Interviewer: The target is the catalytic domain of a bacterial L,D-transpeptidase. What chemical problem does this site pose?

Designer: It is a mixed surface. Greasy side chains such as Leu, Met and Phe lie close to Arg and Lys, with Tyr and Ser between them. A binder has to cover the oily parts without leaving charges unanswered. Every effect on binding discussed here comes from a computed interface score, not from an experiment, and the structures are computed too.

Interviewer: Here are the two chains.
Target sequence: MASPVFKLMFTRRTFLAATLAASAAPAVAQTVAPSAPETQAAQPFMLDPRFQPQVVRIKRQYLPGQMLILPRSHYLYFVTEPGLALRYGVGVGRAGLEFTGTATIDVKKEWPTWRPTDEMIERDPVTYAKFVDNDYVMPGGPGNPLGARALYLFQDGRDTFFRIHGTTEPTSIGRSVSNGCIRMINDHVIDLYNRVPVGTIVTVL
Starting binder sequence: MLEQKRAVEDLAKKYGLTMNDAQRGQLQPLIVGADVTDDDIEDLLVNIFMDNGVTDEAKFMKALAELLAIFKYYDQ

Backbone model:
Amino acid sequence: MASPVFKLMFTRRTFLAATLAASAAPAVAQTVAPSAPETQAAQPFMLDPRFQPQVVRIKRQYLPGQMLILPRSHYLYFVTEPGLALRYGVGVGRAGLEFTGTATIDVKKEWPTWRPTDEMIERDPVTYAKFVDNDYVMPGGPGNPLGARALYLFQDGRDTFFRIHGTTEPTSIGRSVSNGCIRMINDHVIDLYNRVPVGTIVTVL
Amino acid sequence: MLEQKRAVEDLAKKYGLTMNDAQRGQLQPLIVGADVTDDDIEDLLVNIFMDNGVTDEAKFMKALAELLAIFKYYDQ
């Protein structure tokens, strides 16, 4: 029998995967033929198409109504039918700030209010000066770091403090740079929010 | 899904191999996505072996058989 492992180590499959990823960047080459100059002053955020919400085929063993989060791939799946899920792009926490395991969505909030933890205030009282020695809670809205929606993860009836929420930093989608929570584009988390009832089981890989 | 991830990680440990973040990111969609082929699974193992600098063909074929068995067991 020939040495298939060495032949496979040099196969074009690894090269084709890299080529396919390069092919996914032709939006820049669209060279939108502007009647006015293509401006960089308000450089539009261009989400990689793979992070746009889309229906994808999944294994049939994953029952509808559950959520599957794959932090290393930066995807969240909500299973809608046997064999199908709606997939969203996410930003996740830096290494060592992650949640792994099974939880439930016990609380959902539209335009959530926000207050940093006592630990965050202690570490950076200049940044969080508005929150020092008071009960101030930031109202929901454009400057709120939780964005348009928040889904709160509970485990064994206890708040994990892990959240799936919107963002004011859409460039963080596809990256592992957050303080541990899962970030979504505001329009995407609004769509997910409308689909996900309280009690939904979430598995984070 | 969590058990399948752990089984693959345990297999890597059994063979003295580490998985980097890219390989962990390659693994996760194989656990969830439809139409995962033996070639997709083999490609993951090839990447793990290459990154670990292991060229032992017999070790690769043994690890591959075990990896394929893990996916067969969990992919019903």
How does the starting binder sit?

Designer: Its second helix does much of the work. The binder's Gln28 lies against the target's Leu70, Arg72 and Leu205, while its Val32 covers Ile58, Tyr62, Leu68, Leu70 and Tyr77. At the N-terminus, Met1, Leu2 and Lys5 gather around the target's Leu205. Binder Asp35 and Asp75 form salt bridges with target Arg57 and Lys59. This is the current lead.

Interviewer: The first round is E42N, on the third helix. What does Glu42 do?

Designer: It has no lasting contact with the target. With Asn there, predicted binding is about the same, and the current lead stays. Asn42 finds no lasting contact either, so removing this charge seems to matter little.

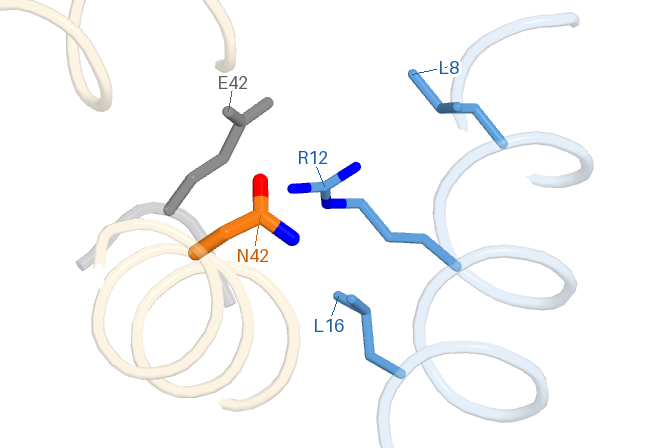
E42N, with the old side chain in gray, the new one in orange and the target's Leu8, Arg12 and Leu16 in blue. These views use one predicted model apiece and draw its polar contacts as dashes; the description keeps to bonds found in a majority of the models.

Interviewer: The next round pairs Q28R with I31F, both on the second helix. What is there beforehand?

Designer: Gln28 has the packing I described, and its side chain hydrogen-bonds to the backbone of target Arg72. Ile31 uses its own backbone to hydrogen-bond with Lys59 and Tyr62. Predicted binding is far weaker with the pair, so the lead is kept. The model can't place this variant reliably, which leaves no new contacts to read. Arg28 would bring positive charge near Arg72, a likely problem, but the two replacements can't be separated.

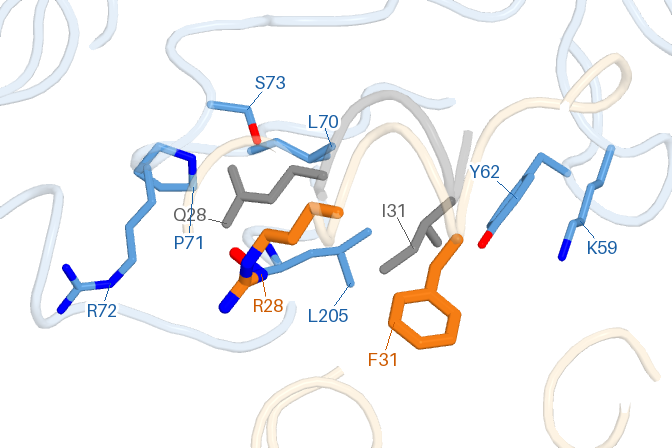
Q28R and I31F, drawn with target residues Lys59, Tyr62, Leu70, Pro71, Arg72, Ser73 and Leu205.

Interviewer: Now V46N on the third helix, together with D75E in the loop near the C-terminus.

Designer: Val46 rests against target Met9, and Asp75 pairs with Lys59. Together the replacements make predicted binding weaker, and the lead doesn't change. Asn46 loses Met9, while Glu75 gives up the salt bridge and only grazes Gln61. A polar side chain probably suits Met9 poorly, but either change could be behind the loss.

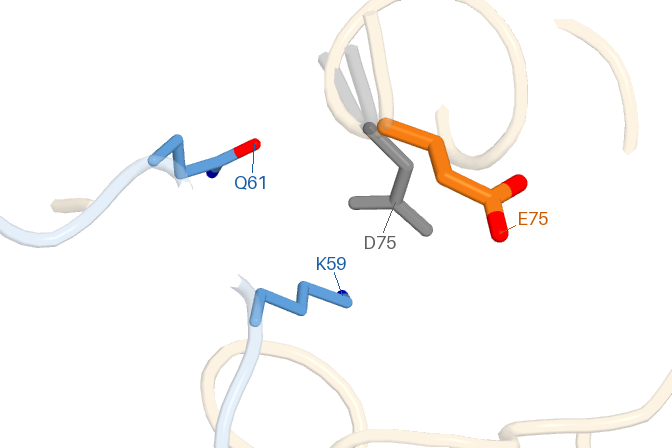
D75E, one of this round's two replacements, near the target's Lys59 and Gln61.

Interviewer: Q4E, on the first helix, adds an acid. What does Gln4 touch?

Designer: It has only slight contact with the target's Lys59 and Tyr62. Predicted binding turns out weaker, so Gln4 remains. Glu4 does form a salt bridge with Lys59, but Asp75 loses its own. The likely reading is that two acids compete for one Lys, so the new bridge replaces one rather than adding to it.

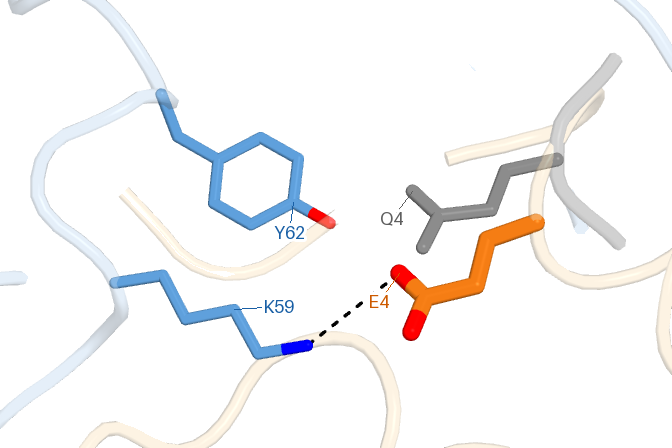
Q4E beside the target's Lys59 and Tyr62.

Interviewer: Next is Y74L, near the end of the fourth helix.

Designer: Tyr74 hydrogen-bonds to target Gln61 through its backbone. The replacement leaves predicted binding far weaker, and the lead stands. No dependable pose emerges, so the contacts can't explain the drop. Leu lacks both the aromatic ring and the hydroxyl of Tyr, and one or both may be needed here.

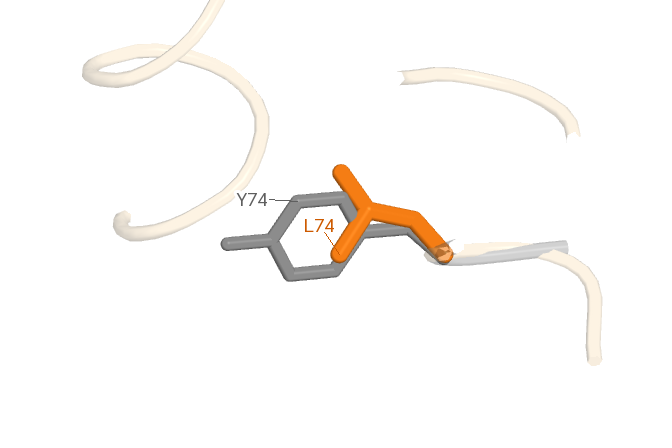
Y74L, with the variant laid onto the earlier design's pose and no target residue close enough to be drawn.

Interviewer: Back to position 42, this time with E42R, which reverses the charge.

Designer: Glu42 still has no lasting target contact to lose. There is no real change in predicted binding, and the lead carries on. Arg42 makes no lasting contact either. Elsewhere, Lys5 gains a hydrogen bond to Thr100 and Gln28 one to the backbone of Ser73, while Glu57 leaves Val5. This position seems indifferent to charge.

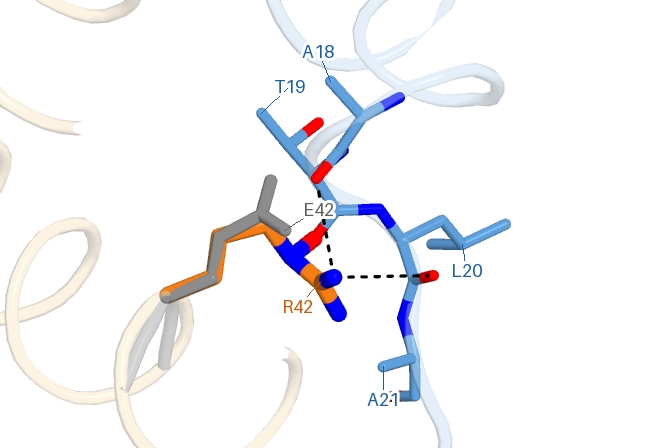
E42R, with the old binder laid onto the new pose and the target's Ala18, Thr19, Leu20 and Ala21 in blue.

Interviewer: K5G strips a side chain from the first helix. What does Lys5 offer?

Designer: It lies along the target's Leu205. Without it, predicted binding is far weaker, and Lys5 stays in the lead. Gly5 has no lasting contact, and the binder shifts on the target. Met1 leaves Leu68 and Thr203, and Leu2 leaves Gly101, though Gln4 gains a hydrogen bond to Lys59. Gly has no side chain to cover Leu205, which probably loosens this end.

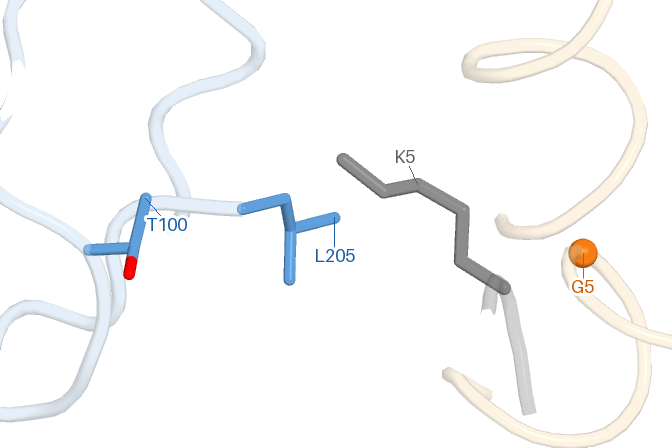
K5G beside the target's Thr100 and Leu205.

Interviewer: Two gentle replacements come together next: D21E on the second helix and V46I on the third.

Designer: Asp21 just brushes target Arg72, and Val46 rests on Met9. Predicted binding holds level, so neither is adopted. Glu21 now forms a salt bridge with Arg72, and Ile46 keeps Met9. Phe60 also reaches Phe6, but Glu57 loses Val5. Both replacements preserve the character of the old side chain, which may be why so little changes.

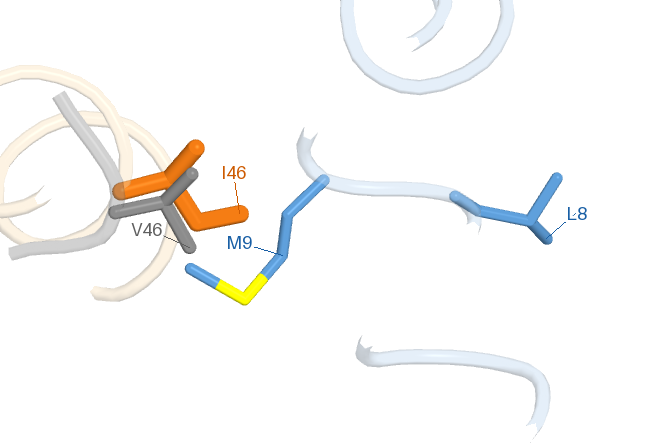
V46I, one of this round's two replacements, beside the target's Leu8 and Met9.

Interviewer: P29R and I31K put two positive charges on the second helix. What do they replace?

Designer: Pro29 lies against target Ser73, and Ile31 makes its backbone hydrogen bonds to Lys59 and Tyr62. The pair leaves predicted binding far weaker, and the lead is unchanged. Arg29 actually gains a hydrogen bond to Ser73 and contact with Tyr75, and Lys31 touches Leu205. But the pose shifts, and both Leu2 and Lys5 come away from Leu205. Adding positive charge near Lys59 and Arg72 is a plausible cause, though blame can't be divided between the two.

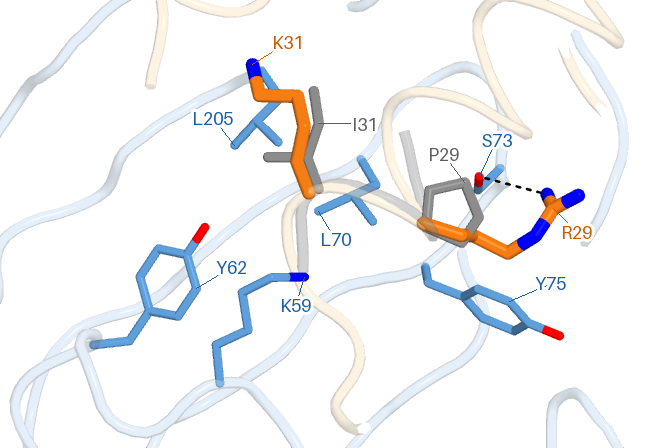
P29R and I31K among the target's Lys59, Tyr62, Leu70, Ser73, Tyr75 and Leu205.

Interviewer: Then F71L, on the fourth helix.

Designer: Phe71 makes only faint contact with target Lys59. Predicted binding is weaker with Leu, which isn't kept. Leu71 gains a backbone hydrogen bond to Lys59, and Gln4 gains bonds to Gln61 and Tyr62. Against that, Tyr74 loses its bond to Gln61, and Asp75 loses Lys59 altogether. The smaller, non-aromatic side chain may support this end less well.

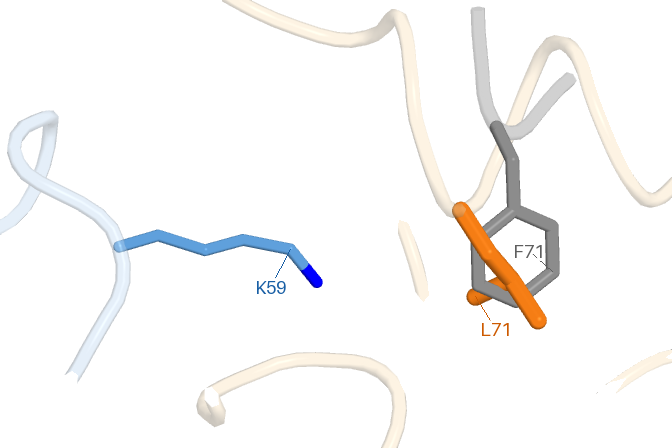
F71L near the target's Lys59.

Interviewer: F71Y keeps the ring at that position and adds a hydroxyl. What happens to the same faint contact?

Designer: Predicted binding is far weaker, so Phe71 remains. Tyr71 touches Lys59 as lightly as Phe did, but Asp75 loses its salt bridge there and Glu57 leaves Val5. The added polarity may be unwelcome. With the Leu result, that suggests the position wants a ring without a hydroxyl.

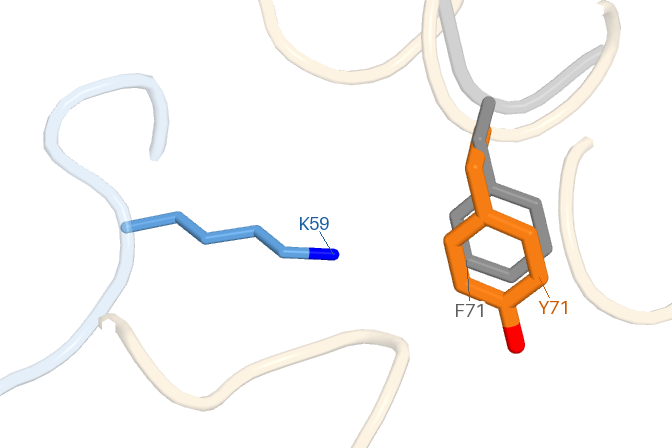
F71Y near the target's Lys59.

Interviewer: R24E and Q28E arrive together, placing two acids on the second helix. What are the old contacts?

Designer: Arg24 lies against target Arg72. Gln28 packs on Leu70, Arg72 and Leu205 and bonds to the backbone of Arg72. Predicted binding is stronger, and the pair becomes the current lead. Glu24 stays against Arg72. Glu28 keeps its old contacts, adds Pro71, and hydrogen-bonds to Ser73 as well. Acids facing Arg72 are a likely reason, but the round doesn't show how much each contributes.

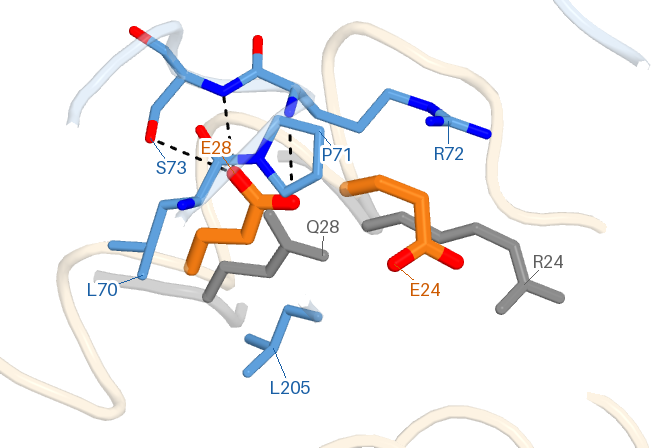
R24E and Q28E beside the target's Leu70, Pro71, Arg72, Ser73 and Leu205.

Interviewer: On that new lead, M50Y changes the third helix. What does Met50 hold?

Designer: It packs on target Arg13. Predicted binding comes out about equal, so Met50 is retained. Tyr50 hydrogen-bonds to Arg13 instead, and the pose moves somewhat. One kind of contact seems to stand in for the other.

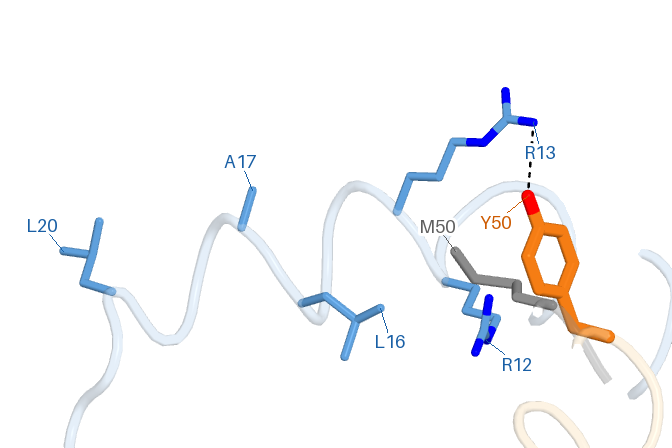
M50Y among the target's Arg12, Arg13, Leu16, Ala17 and Leu20.

Interviewer: P29L now tests position 29 alone.

Designer: Pro29 still rests on target Ser73. With Leu, predicted binding is stronger, and P29L joins the lead. Leu29 keeps Ser73 and also reaches Tyr75, while the neighboring Gly25 gains a backbone hydrogen bond to Ser73. Met1 loses Thr203 and Asp21 its salt bridge with Arg72, so the gain isn't free. A larger greasy side chain beside Tyr75 is the probable benefit.

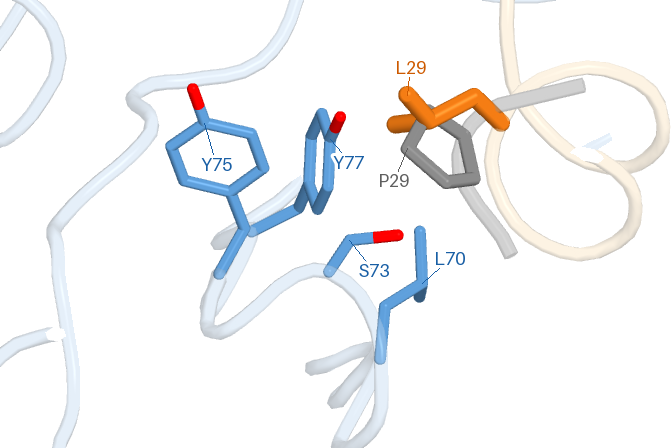
P29L beside the target's Leu70, Ser73, Tyr75 and Tyr77.

Interviewer: E28W swaps the recently added acid for a large aromatic. What is at stake?

Designer: Glu28 touches Leu70, Pro71, Arg72 and Leu205, and hydrogen-bonds with Arg72 and Ser73. Predicted binding is weaker with Trp, and Glu28 stays. Trp28 holds on to Leu70 and Leu205 but loses the rest. Asp21 regains its salt bridge with Arg72, yet that doesn't make up the difference. Trp has no negative charge to offer Arg72, which probably counts against it.

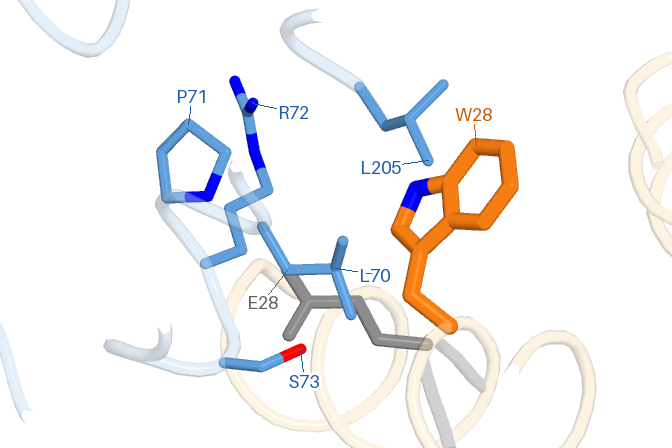
E28W beside the target's Leu70, Pro71, Arg72, Ser73 and Leu205.

Interviewer: And I31E, alone on the second helix?

Designer: Ile31 bonds to target Lys59 and Tyr62 through its backbone. Predicted binding is far weaker, and the lead keeps Ile31. Glu31 retains both backbone bonds, so those contacts don't explain the result. Elsewhere, Lys5 loses its bond to the backbone of Leu205. A charge may simply be unwelcome where Ile sits.

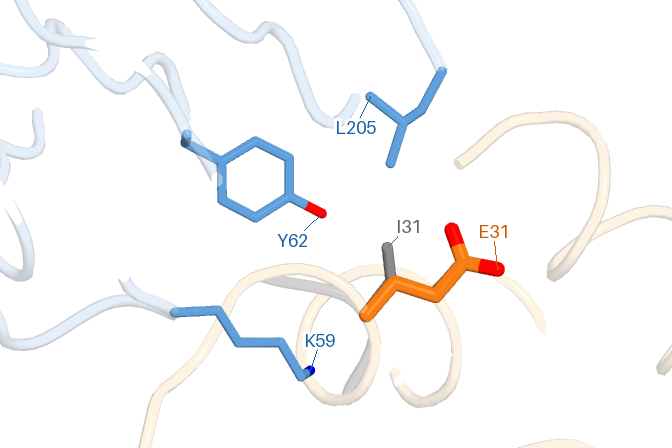
I31E near the target's Lys59, Tyr62 and Leu205.

Interviewer: Which design stands at the end?

Designer: The one carrying R24E, Q28E and P29L. Its predicted binding is far stronger than the starting binder's, and the model is confident of its pose.
Final binder sequence: MLEQKRAVEDLAKKYGLTMNDAQEGQLELLIVGADVTDDDIEDLLVNIFMDNGVTDEAKFMKALAELLAIFKYYDQ

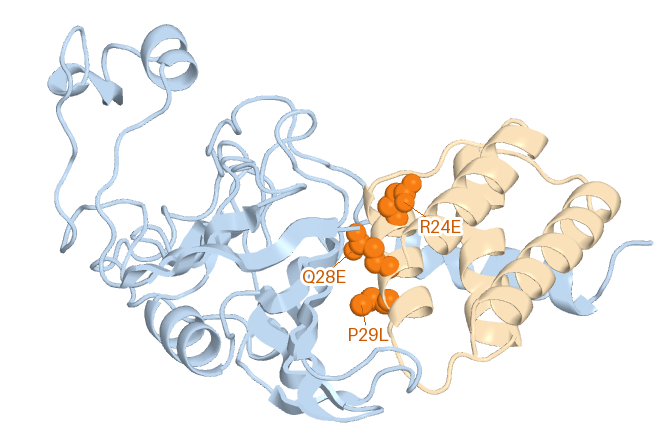
The whole final complex, with the target in pale blue, the binder in pale orange and the side chains that differ from the start as orange spheres.

Interviewer: What does this target want from a binder?

Designer: The predictions favor a second helix that mixes acid and grease. Position 28 does best as Glu, near Arg72 and Ser73: Trp is worse there, and Arg fares badly, though only alongside I31F. Glu24 arrived with Glu28, so its own share is unknown. Position 29 favors Leu, which reaches Tyr75. At position 31, keep Ile: Glu alone is costly, while Lys and Phe were tried only in pairs that failed badly.

Around that helix, Lys5 should stay to cover Leu205, and position 71 favors Phe over Leu or Tyr. Tyr74 is better than Leu, for reasons the contacts don't reveal. Asp75 answers Lys59, and a second acid at position 4 doesn't help. A greasy residue at position 46 suits Met9, although the Asn result is clouded by D75E. Position 42 tolerates change, and position 50 accepts Met or Tyr.

What to avoid is positive charge facing Arg72 and Lys59, and any new contact that costs an established one. A gained bond isn't a gain in itself: several weaker variants have one.